# A minibinder against an Actinomycetota nucleotidyltransferase family protein

Target sequence: MGPAAVLLAAGAGSRFRGNVHKLLAPLHGRRLIDHALDAALDANIGPVIVVTGALDATTLGLDGRPAGTITIVHNEQWTHGQSGSLLLAAQTASEQGLDAIVVALGDQPAISPAAWRAVAHSTSPLAIADYGGERGHPVRIAAEMFAELPNHGDTGARDLLRHHVHLVEPVPCAGSPADVDTVEELEKWPRQSPTNSP

Starting binder: GEEFRDFVRSFAGESPEEMASALIRLVRNLNSEEKEELIEAALDFFVERGYSAEDLAEAFADAVDEDDWADFDFLLRLIRRFKELERER

The predicted pose of the binder on its target:
Amino acid sequence: MGPAAVLLAAGAGSRFRGNVHKLLAPLHGRRLIDHALDAALDANIGPVIVVTGALDATTLGLDGRPAGTITIVHNEQWTHGQSGSLLLAAQTASEQGLDAIVVALGDQPAISPAAWRAVAHSTSPLAIADYGGERGHPVRIAAEMFAELPNHGDTGARDLLRHHVHLVEPVPCAGSPADVDTVEELEKWPRQSPTNSP
Amino acid sequence: GEEFRDFVRSFAGESPEEMASALIRLVRNLNSEEKEELIEAALDFFVERGYSAEDLAEAFADAVDEDDWADFDFLLRLIRRFKELERER
Repeated sequence: MGPAAVLLAAGAGSRFRGNVHKLLAPLHGRRLIDHALDAALDANIGPVIVVTGALDATTLGLDGRPAGTITIVHNEQWTHGQSGSLLLAAQTASEQGLDAIVVALGDQPAISPAAWRAVAHSTSPLAIADYGGERGHPVRIAAEMFAELPNHGDTGARDLLRHHVHLVEPVPCAGSPADVDTVEELEKWPRQSPTNSP
Repeated sequence: GEEFRDFVRSFAGESPEEMASALIRLVRNLNSEEKEELIEAALDFFVERGYSAEDLAEAFADAVDEDDWADFDFLLRLIRRFKELERER
């Protein structure tokens, strides 16, 4: 048994204020979500679960991936915040008999396959990527902790980590947990060599 | 330094939760070097008092602002260092 790789992609992206939803906006020739999704797929740590909400799977282009490579789960309550999407992913992984989830967001284009793998390797109940003193996604949550996940609100994994910090392993990772929230951030995003697949 | 040790010792009669709140309020005004000094001072006190890492995590949970990764980072560093000291003893 092993983990699922989970990509949370349910939000409206309202602060972005572009002509399209932020996950569909091009970053260096690929849609923002495709940067994140490709990294998760390339990491090959286990089944990939994508949680949708404001945009459906067809709009996000998820049905264009080879059959069986992605499990798509829709959060009907996506307006209630990210924590519900995370719980739904954990429930889906549990139903598949998986022993953990490793989680990142669809708007984090700089998370590498190596970071996914490093965090997935943790044997602690909780793990978080450590980018030279800055913590962020991916976050690994062992199945034994799923019952502790909140069912509403915007904190996602942060509240779980805060209440159980003694169980958290920081995992050294290269790269950046930076997300894209606005059109200005997207336009200023630095170009980097595609070094994220070993 | 010695000022941080005196500060931590001033809570010897207080609950762990009251001490945790005071430490988090102090750390928000510290630079990285001062945070490390505070961690060292607190570790000596916690070891002497026989706290477990779980006791400390529980005491700090409500003091850490859910929106402040700097608070979480301090707590994570403190707890990890504490666990390392427990293994060395």

All structures and outcomes described here were predicted by computation, and none was measured in an experiment.

## The binder's loop and its flanking helices

The first mutant, p.Asp67Gly + p.Lys83Ser, was computed to be unfavorable. Binder Lys83 had hydrogen-bonded to the backbone of target His166, while Asp67 only grazed target Arg158. Serine may be too short to replace lysine, but the mutant had no reliable pose to inspect, and the starting design remained the current lead.

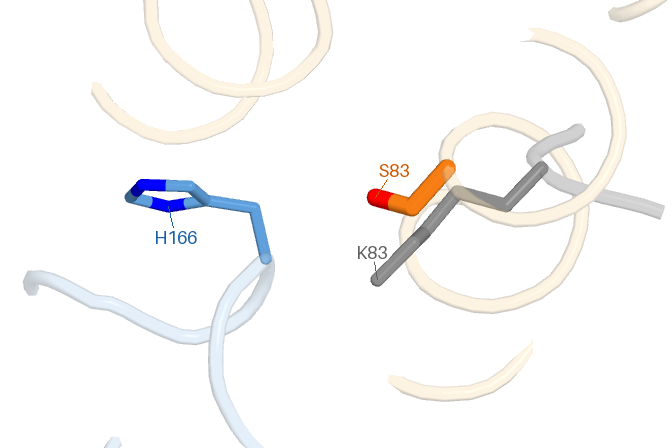
The p.Lys83Ser edit beside target His166, with the old side chain gray, the new one orange and target residues blue. Here and below, any dashes link polar atoms that lie close in one sampled model; the text counts only contacts that most of the models share.

For p.Asp67Gln + p.Leu76Trp, the prediction was also unfavorable. Binder Leu76 had rested on a nonpolar patch formed by target Val165, Val168 and Pro170. An indole might crowd that patch, although no dependable complex emerged to show it.

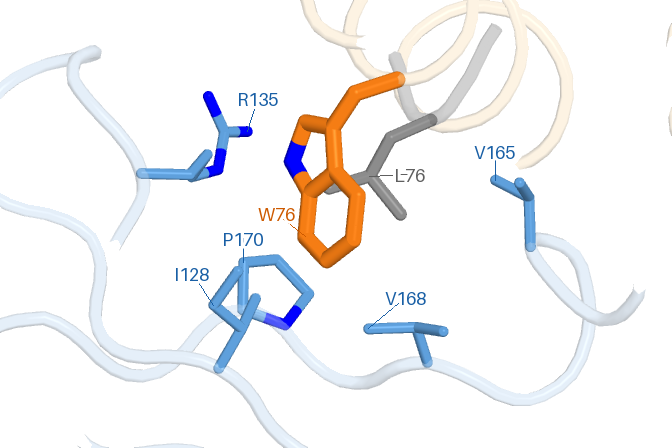
The p.Leu76Trp edit among target Ile128, Arg135, Val165, Val168 and Pro170.

The combination p.Glu66His + p.Leu76Thr + p.Ile79Val was computed to be unfavorable. It removed the salt bridge from binder Glu66 to target Arg162 and shortened both Leu76 and Ile79, which had leaned on target His166. With the binding mode uncertain, no single edit could be blamed.

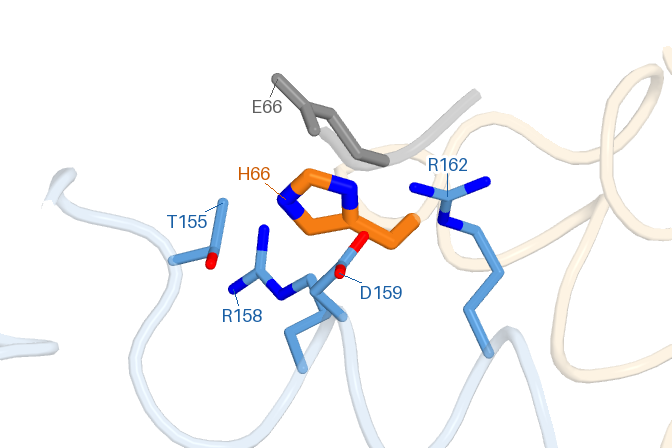
The p.Glu66His edit, overlaid on the earlier pose, near target Thr155, Arg158, Asp159 and Arg162.

Next, p.Glu54Ile + p.Lys83Thr came out unfavorable in the calculation. Both original residues had contacted target His166, Glu54 by packing and Lys83 by hydrogen bonding. Shorter, branched side chains may reach it poorly, but the mutant could not be placed with confidence.

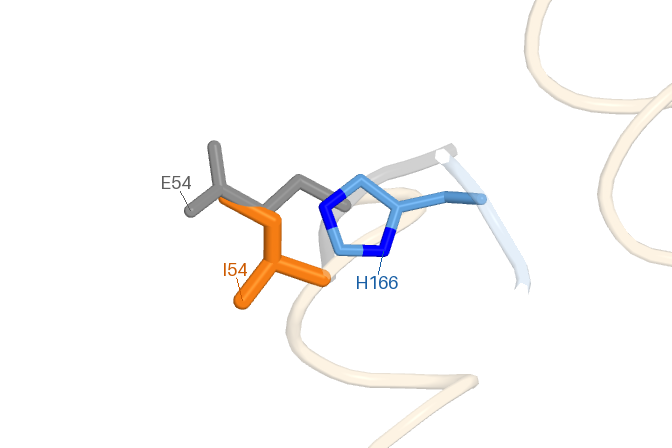
The p.Glu54Ile edit next to target His166.

The mutant p.Ala57Asn + p.Glu66Pro was computed to be favorable and became the current lead. Where Ala57 had simply touched target His166, Asn57 hydrogen-bonded to that residue and to the backbone of target Arg162, Val165 and His166. An amide, being both donor and acceptor, suits such exposed backbone at a helix end. Pro66 gave up the Arg162 salt bridge but kept the contact with target Thr155 and the backbone hydrogen bond to Arg158. It also removed a negative charge near target Asp159, so either edit could have helped.

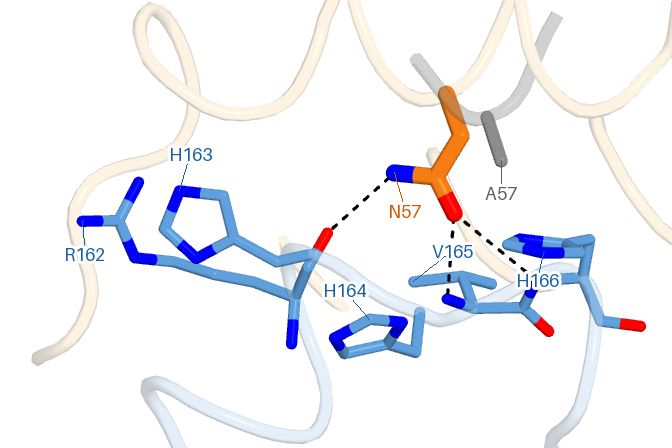
The p.Ala57Asn edit alongside target Arg162, His163, His164, Val165 and His166.

A further favorable prediction came with p.Ala53Pro + p.Asp67Asn + p.Arg80Gln, and all were carried forward. Positions 53 and 67 remained marginal to the interface, and Gln80 touched target Pro170 less than arginine had. Around target Arg162, binder Val64 gained a backbone hydrogen bond and Pro66 gained packing, while Asp62 lost a salt bridge. The edited residues' own contacts did not explain the improvement.

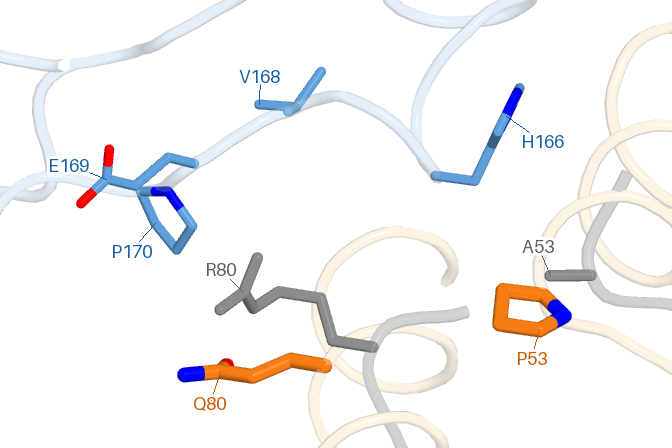
The p.Arg80Gln and p.Ala53Pro edits with target His166, Val168, Glu169 and Pro170.

## The face around target Val165 and its edges

The pair p.Glu54Thr + p.Ile79Asn was computed to be strongly unfavorable. Binder Ile79 had covered target Val165 and His166, with Glu54 also against His166. A small polar amide is probably a poor partner for that valine, though no credible pose was available to check.

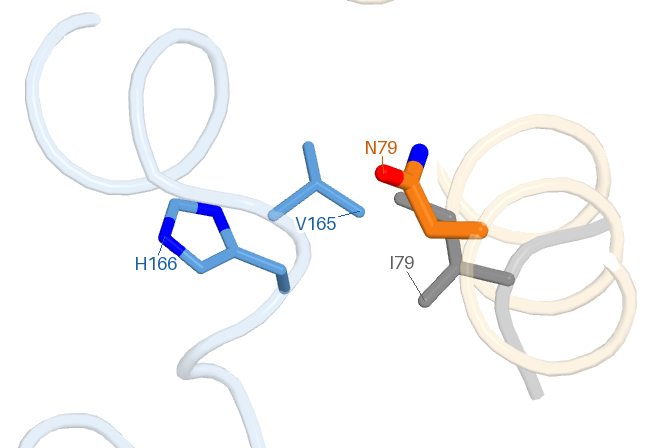
The p.Ile79Asn edit facing target Val165 and His166.

With p.Phe72Met + p.Ile79Met, the computed effect was unfavorable. Met79 kept isoleucine's partners, but Met72 contacted target Leu161 and Arg162 where the phenyl ring had contacted Leu161 and Val165. Binder Val­ine was not involved; instead Ala61 slipped off target His163, and Arg77 approached the like-charged target Arg135. Being nonpolar was apparently not enough, and the more rigid original shapes may have fitted better.

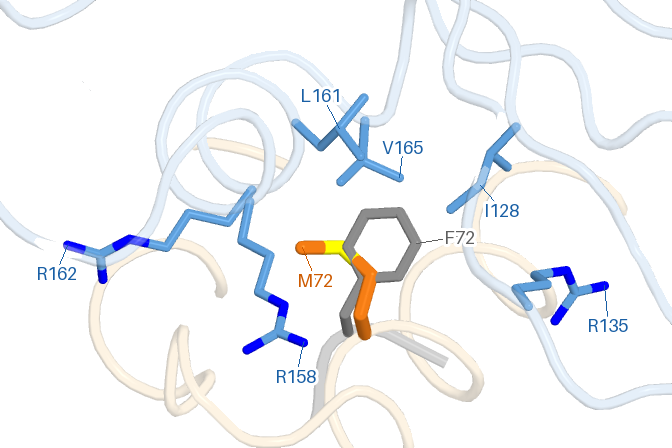
The p.Phe72Met edit among target Ile128, Leu161, Arg162 and Val165.

The prediction for p.Leu76Trp + p.Ile79Gln was strongly unfavorable. Both aliphatic residues had shared target Val165, and Leu76 also reached target Arg135, Val168 and Pro170. Added bulk and polarity plausibly spoiled that fit, but the docking was too uncertain to separate them.

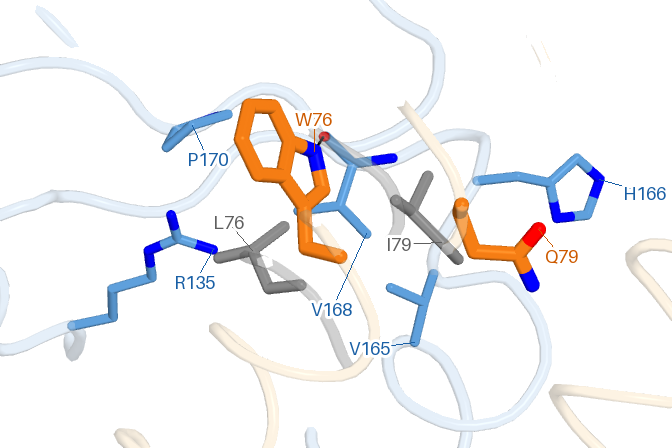
The p.Leu76Trp and p.Ile79Gln edits opposite target Arg135, Val165, His166, Val168 and Pro170.

Likewise, p.Asn67Trp + p.Lys83His was computed to be strongly unfavorable. Binder Asn67 had only brushed target Thr155 and Arg158, whereas Lys83 had packed against target His166 and bonded to its backbone. No trustworthy pose resulted, so crowding in the loop and loss of lysine's reach both remained possible causes.

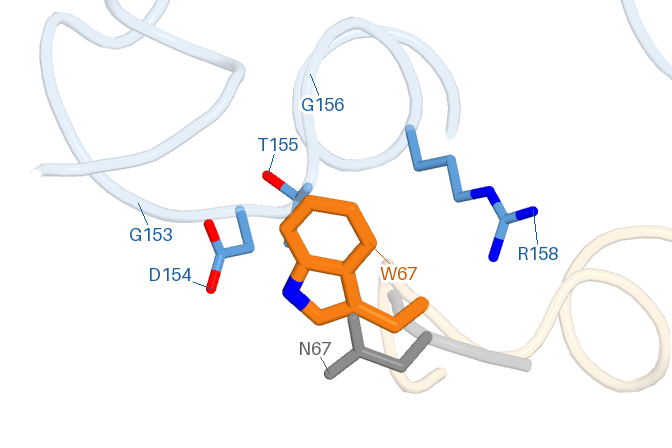
The p.Asn67Trp edit, superimposed on the earlier pose, near target Asp154, Thr155 and Arg158.

## The contacts with target Arg162 and Arg135

The mutant p.Ala61Val + p.Arg77Asn was computed to be favorable and took over as the current lead. Val61 kept alanine's backbone hydrogen bond to target Arg162 and its contact with His163, and added packing against Arg162. Arg77 had had no lasting partner, but Asn77 hydrogen-bonded to target Arg135, and removing a positive charge there may also have helped. Binder Gln80 gained a hydrogen bond to the backbone of target Val168, while Val64 lost its bond to Arg162.

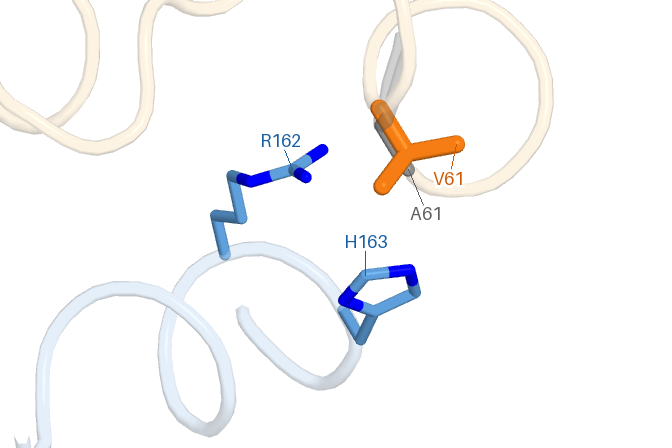
The p.Ala61Val edit against target Arg162 and His163.

The computed outcome of p.Ala41Gly + p.Ala70Asp + p.Asp73Asn was unfavorable. Positions 41 and 70 had no steady target contact before or after, and Asn73 exchanged a salt bridge with target Arg135 for a hydrogen bond. Binder Asn57, Pro66 and Trp69 lost packing against target His164, Thr155 and Leu161, respectively. Glycine might also have loosened the binder's third helix.

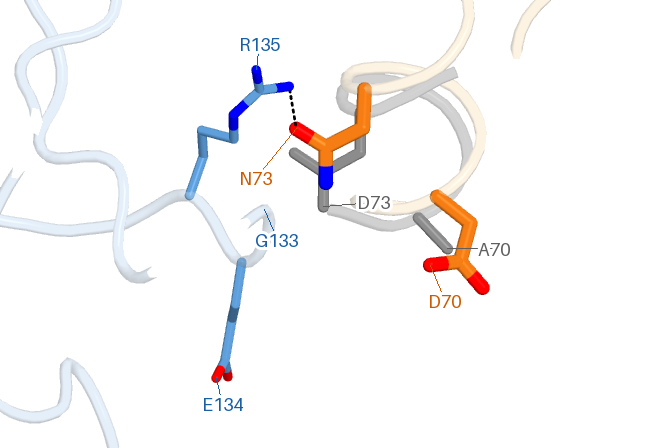
The p.Asp73Asn and p.Ala70Asp edits near target Gly133, Glu134 and Arg135.

For p.Pro66Gly + p.Phe72Gln, the calculation was strongly unfavorable, with no convincing pose. Binder Pro66 had sat against target Thr155 and Arg162, and Phe72 against target Ile128, Leu161 and Val165. The edits probably made the loop more flexible while putting a polar group on the hydrophobic center of the site.

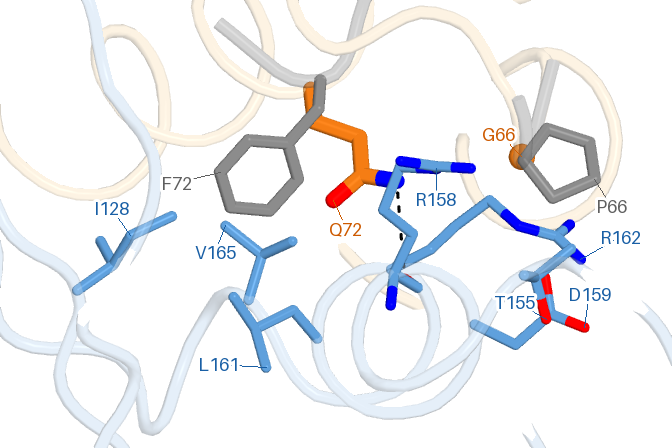
The p.Phe72Gln and p.Pro66Gly edits with target Ile128, Thr155, Leu161, Arg162 and Val165.

The edits p.Asp62Asn + p.Val64Ile were computed to be roughly neutral and were not kept. Ile64 lay against target Arg162 as valine had, and Asn62 lost only a glancing contact with it. Binder Asn57 gained packing against target His166, while Pro66, Phe72 and Lys83 each lost some.

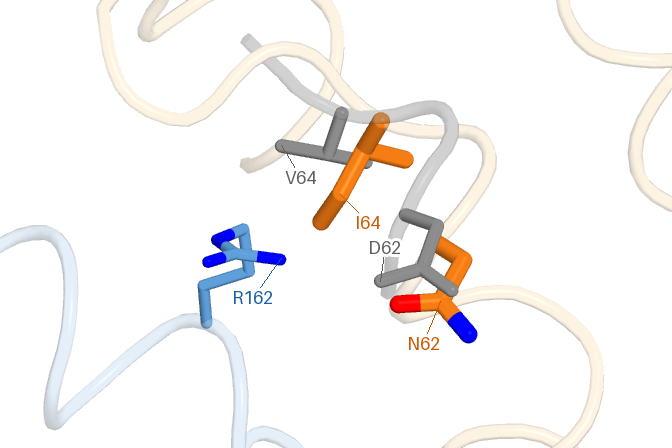
The p.Val64Ile and p.Asp62Asn edits beside target Arg162.

The mutant p.Leu23Ile + p.Asp73Ser was computed to be favorable, making it the current lead. Position 23 stayed away from the target, and Ser73 replaced the salt bridge to target Arg135 with a backbone hydrogen bond. Binder Trp69 now also packed against target Arg135 and Val139, and Phe72 reached target Val168, although Lys83 lost its packing on His166. The small serine may have let the aromatic rings settle closer, but an effect of Ile23 on the fold could not be excluded.

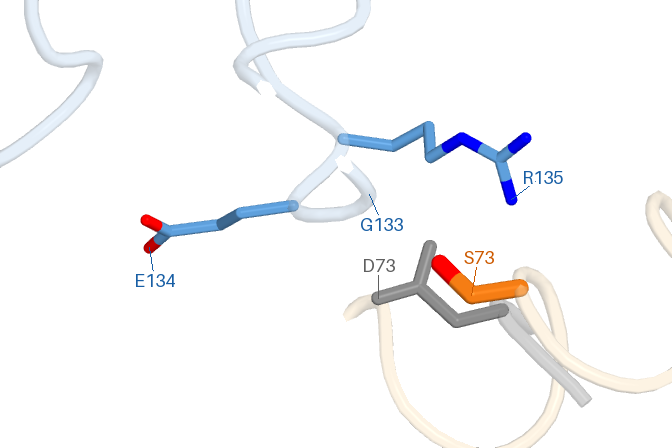
The p.Asp73Ser edit near target Gly133, Glu134 and Arg135.

## The final helix and the loop before it

The combination p.Val64Leu + p.Ser73Asn + p.Ile79Gln was computed to be unfavorable. Leu64 and Gln79 kept their predecessors' partners, but Asn73 merely packed against target Arg135, without serine's backbone hydrogen bond. Binder Asn57 shifted onto target His166, losing its bonds to the backbone of Arg162 and Val165, while Asn67 gained a backbone bond to target Arg158.

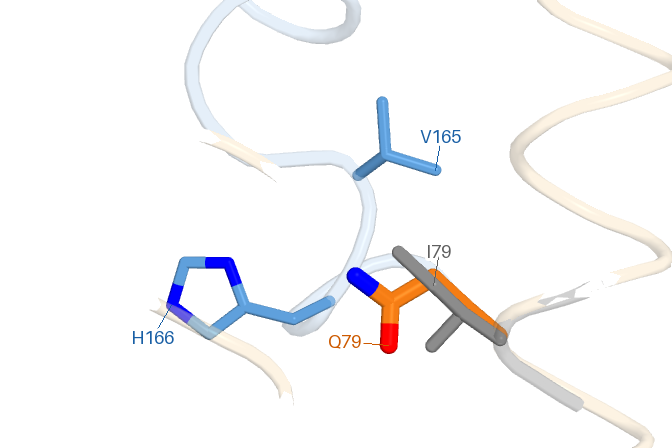
The p.Ile79Gln edit next to target Val165 and His166.

With Val64 left in place, p.Ser73Asn + p.Ile79Gln was computed to be strongly unfavorable. The same hydrogen bonds disappeared at binder positions 57 and 73, and Asn67 gained nothing. The damage therefore appeared to come from this pair, with Leu64 having softened it in the previous mutant.

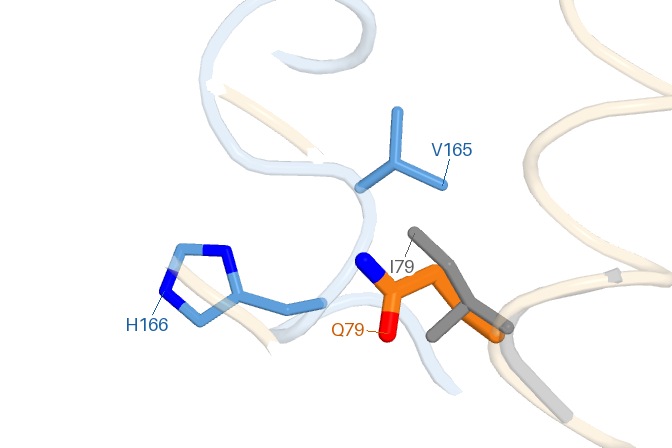
The p.Ile79Gln edit in this mutant, with target Val165 and His166.

The prediction for p.Pro66Tyr + p.Asp68Gln + p.Asn77Asp was strongly unfavorable. Tyr66 kept proline's contacts, Gln68 lost a faint one with target Arg158, and Asp77 turned the hydrogen bond with target Arg135 into a salt bridge. Binder Trp69, however, lost its packing against target Arg135, Gly136 and Val139, which may have outweighed the new ion pair.

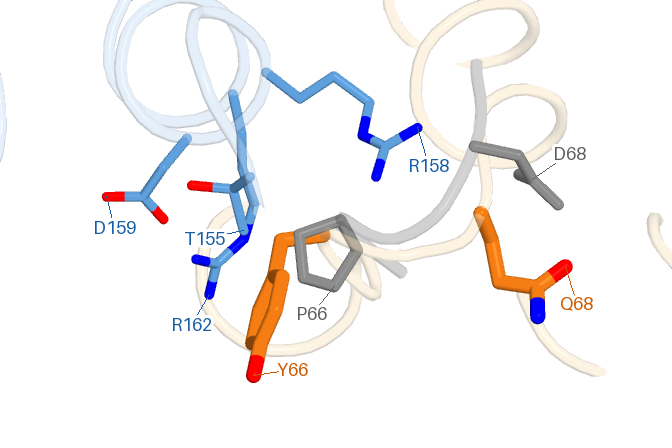
The p.Pro66Tyr and p.Asp68Gln edits near target Thr155, Arg158, Asp159 and Arg162.

## The interface as a whole

The best design was the lead produced by p.Leu23Ile + p.Asp73Ser, which also carried Pro53, Asn57, Val61, Pro66, Asn67, Asn77 and Gln80. It was computed to be far more favorable than the start, with a confidently predicted interface.

Final binder: GEEFRDFVRSFAGESPEEMASAIIRLVRNLNSEEKEELIEAALDFFVERGYSPEDLNEAFVDAVDPNDWADFSFLLNLIQRFKELERER

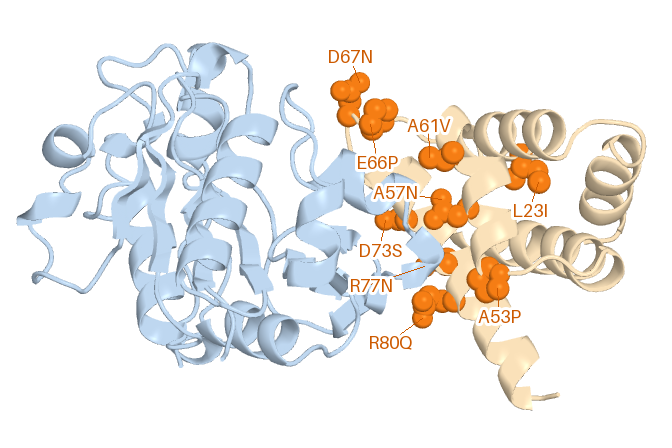
The final complex, with the target pale blue, the binder pale orange and side chains that differ from the start as orange spheres.

Since edits always came in groups, preferences at single positions remained inferences. The predictions favored a hydrophobic center, with aromatic binder Trp69 and Phe72 over target Ile128 and Leu161, and aliphatic Leu75, Leu76 and Ile79 around target Val165. At the rim, they favored Asn57, Gln80 and Lys83 hydrogen-bonding to the target backbone, and Glu54 against target His166. Target Arg162 was suited by compact nonpolar residues at binder positions 61, 64 and 66, and target Arg135 by small, neutral Ser73 and Asn77.

The predictions argued against mutants with polar residues at binder positions 72, 76 or 79, tryptophan at 76, or a replacement for Lys83. They also gave no reason to pursue salt bridges to the target's arginines at the expense of aromatic packing or backbone hydrogen bonds.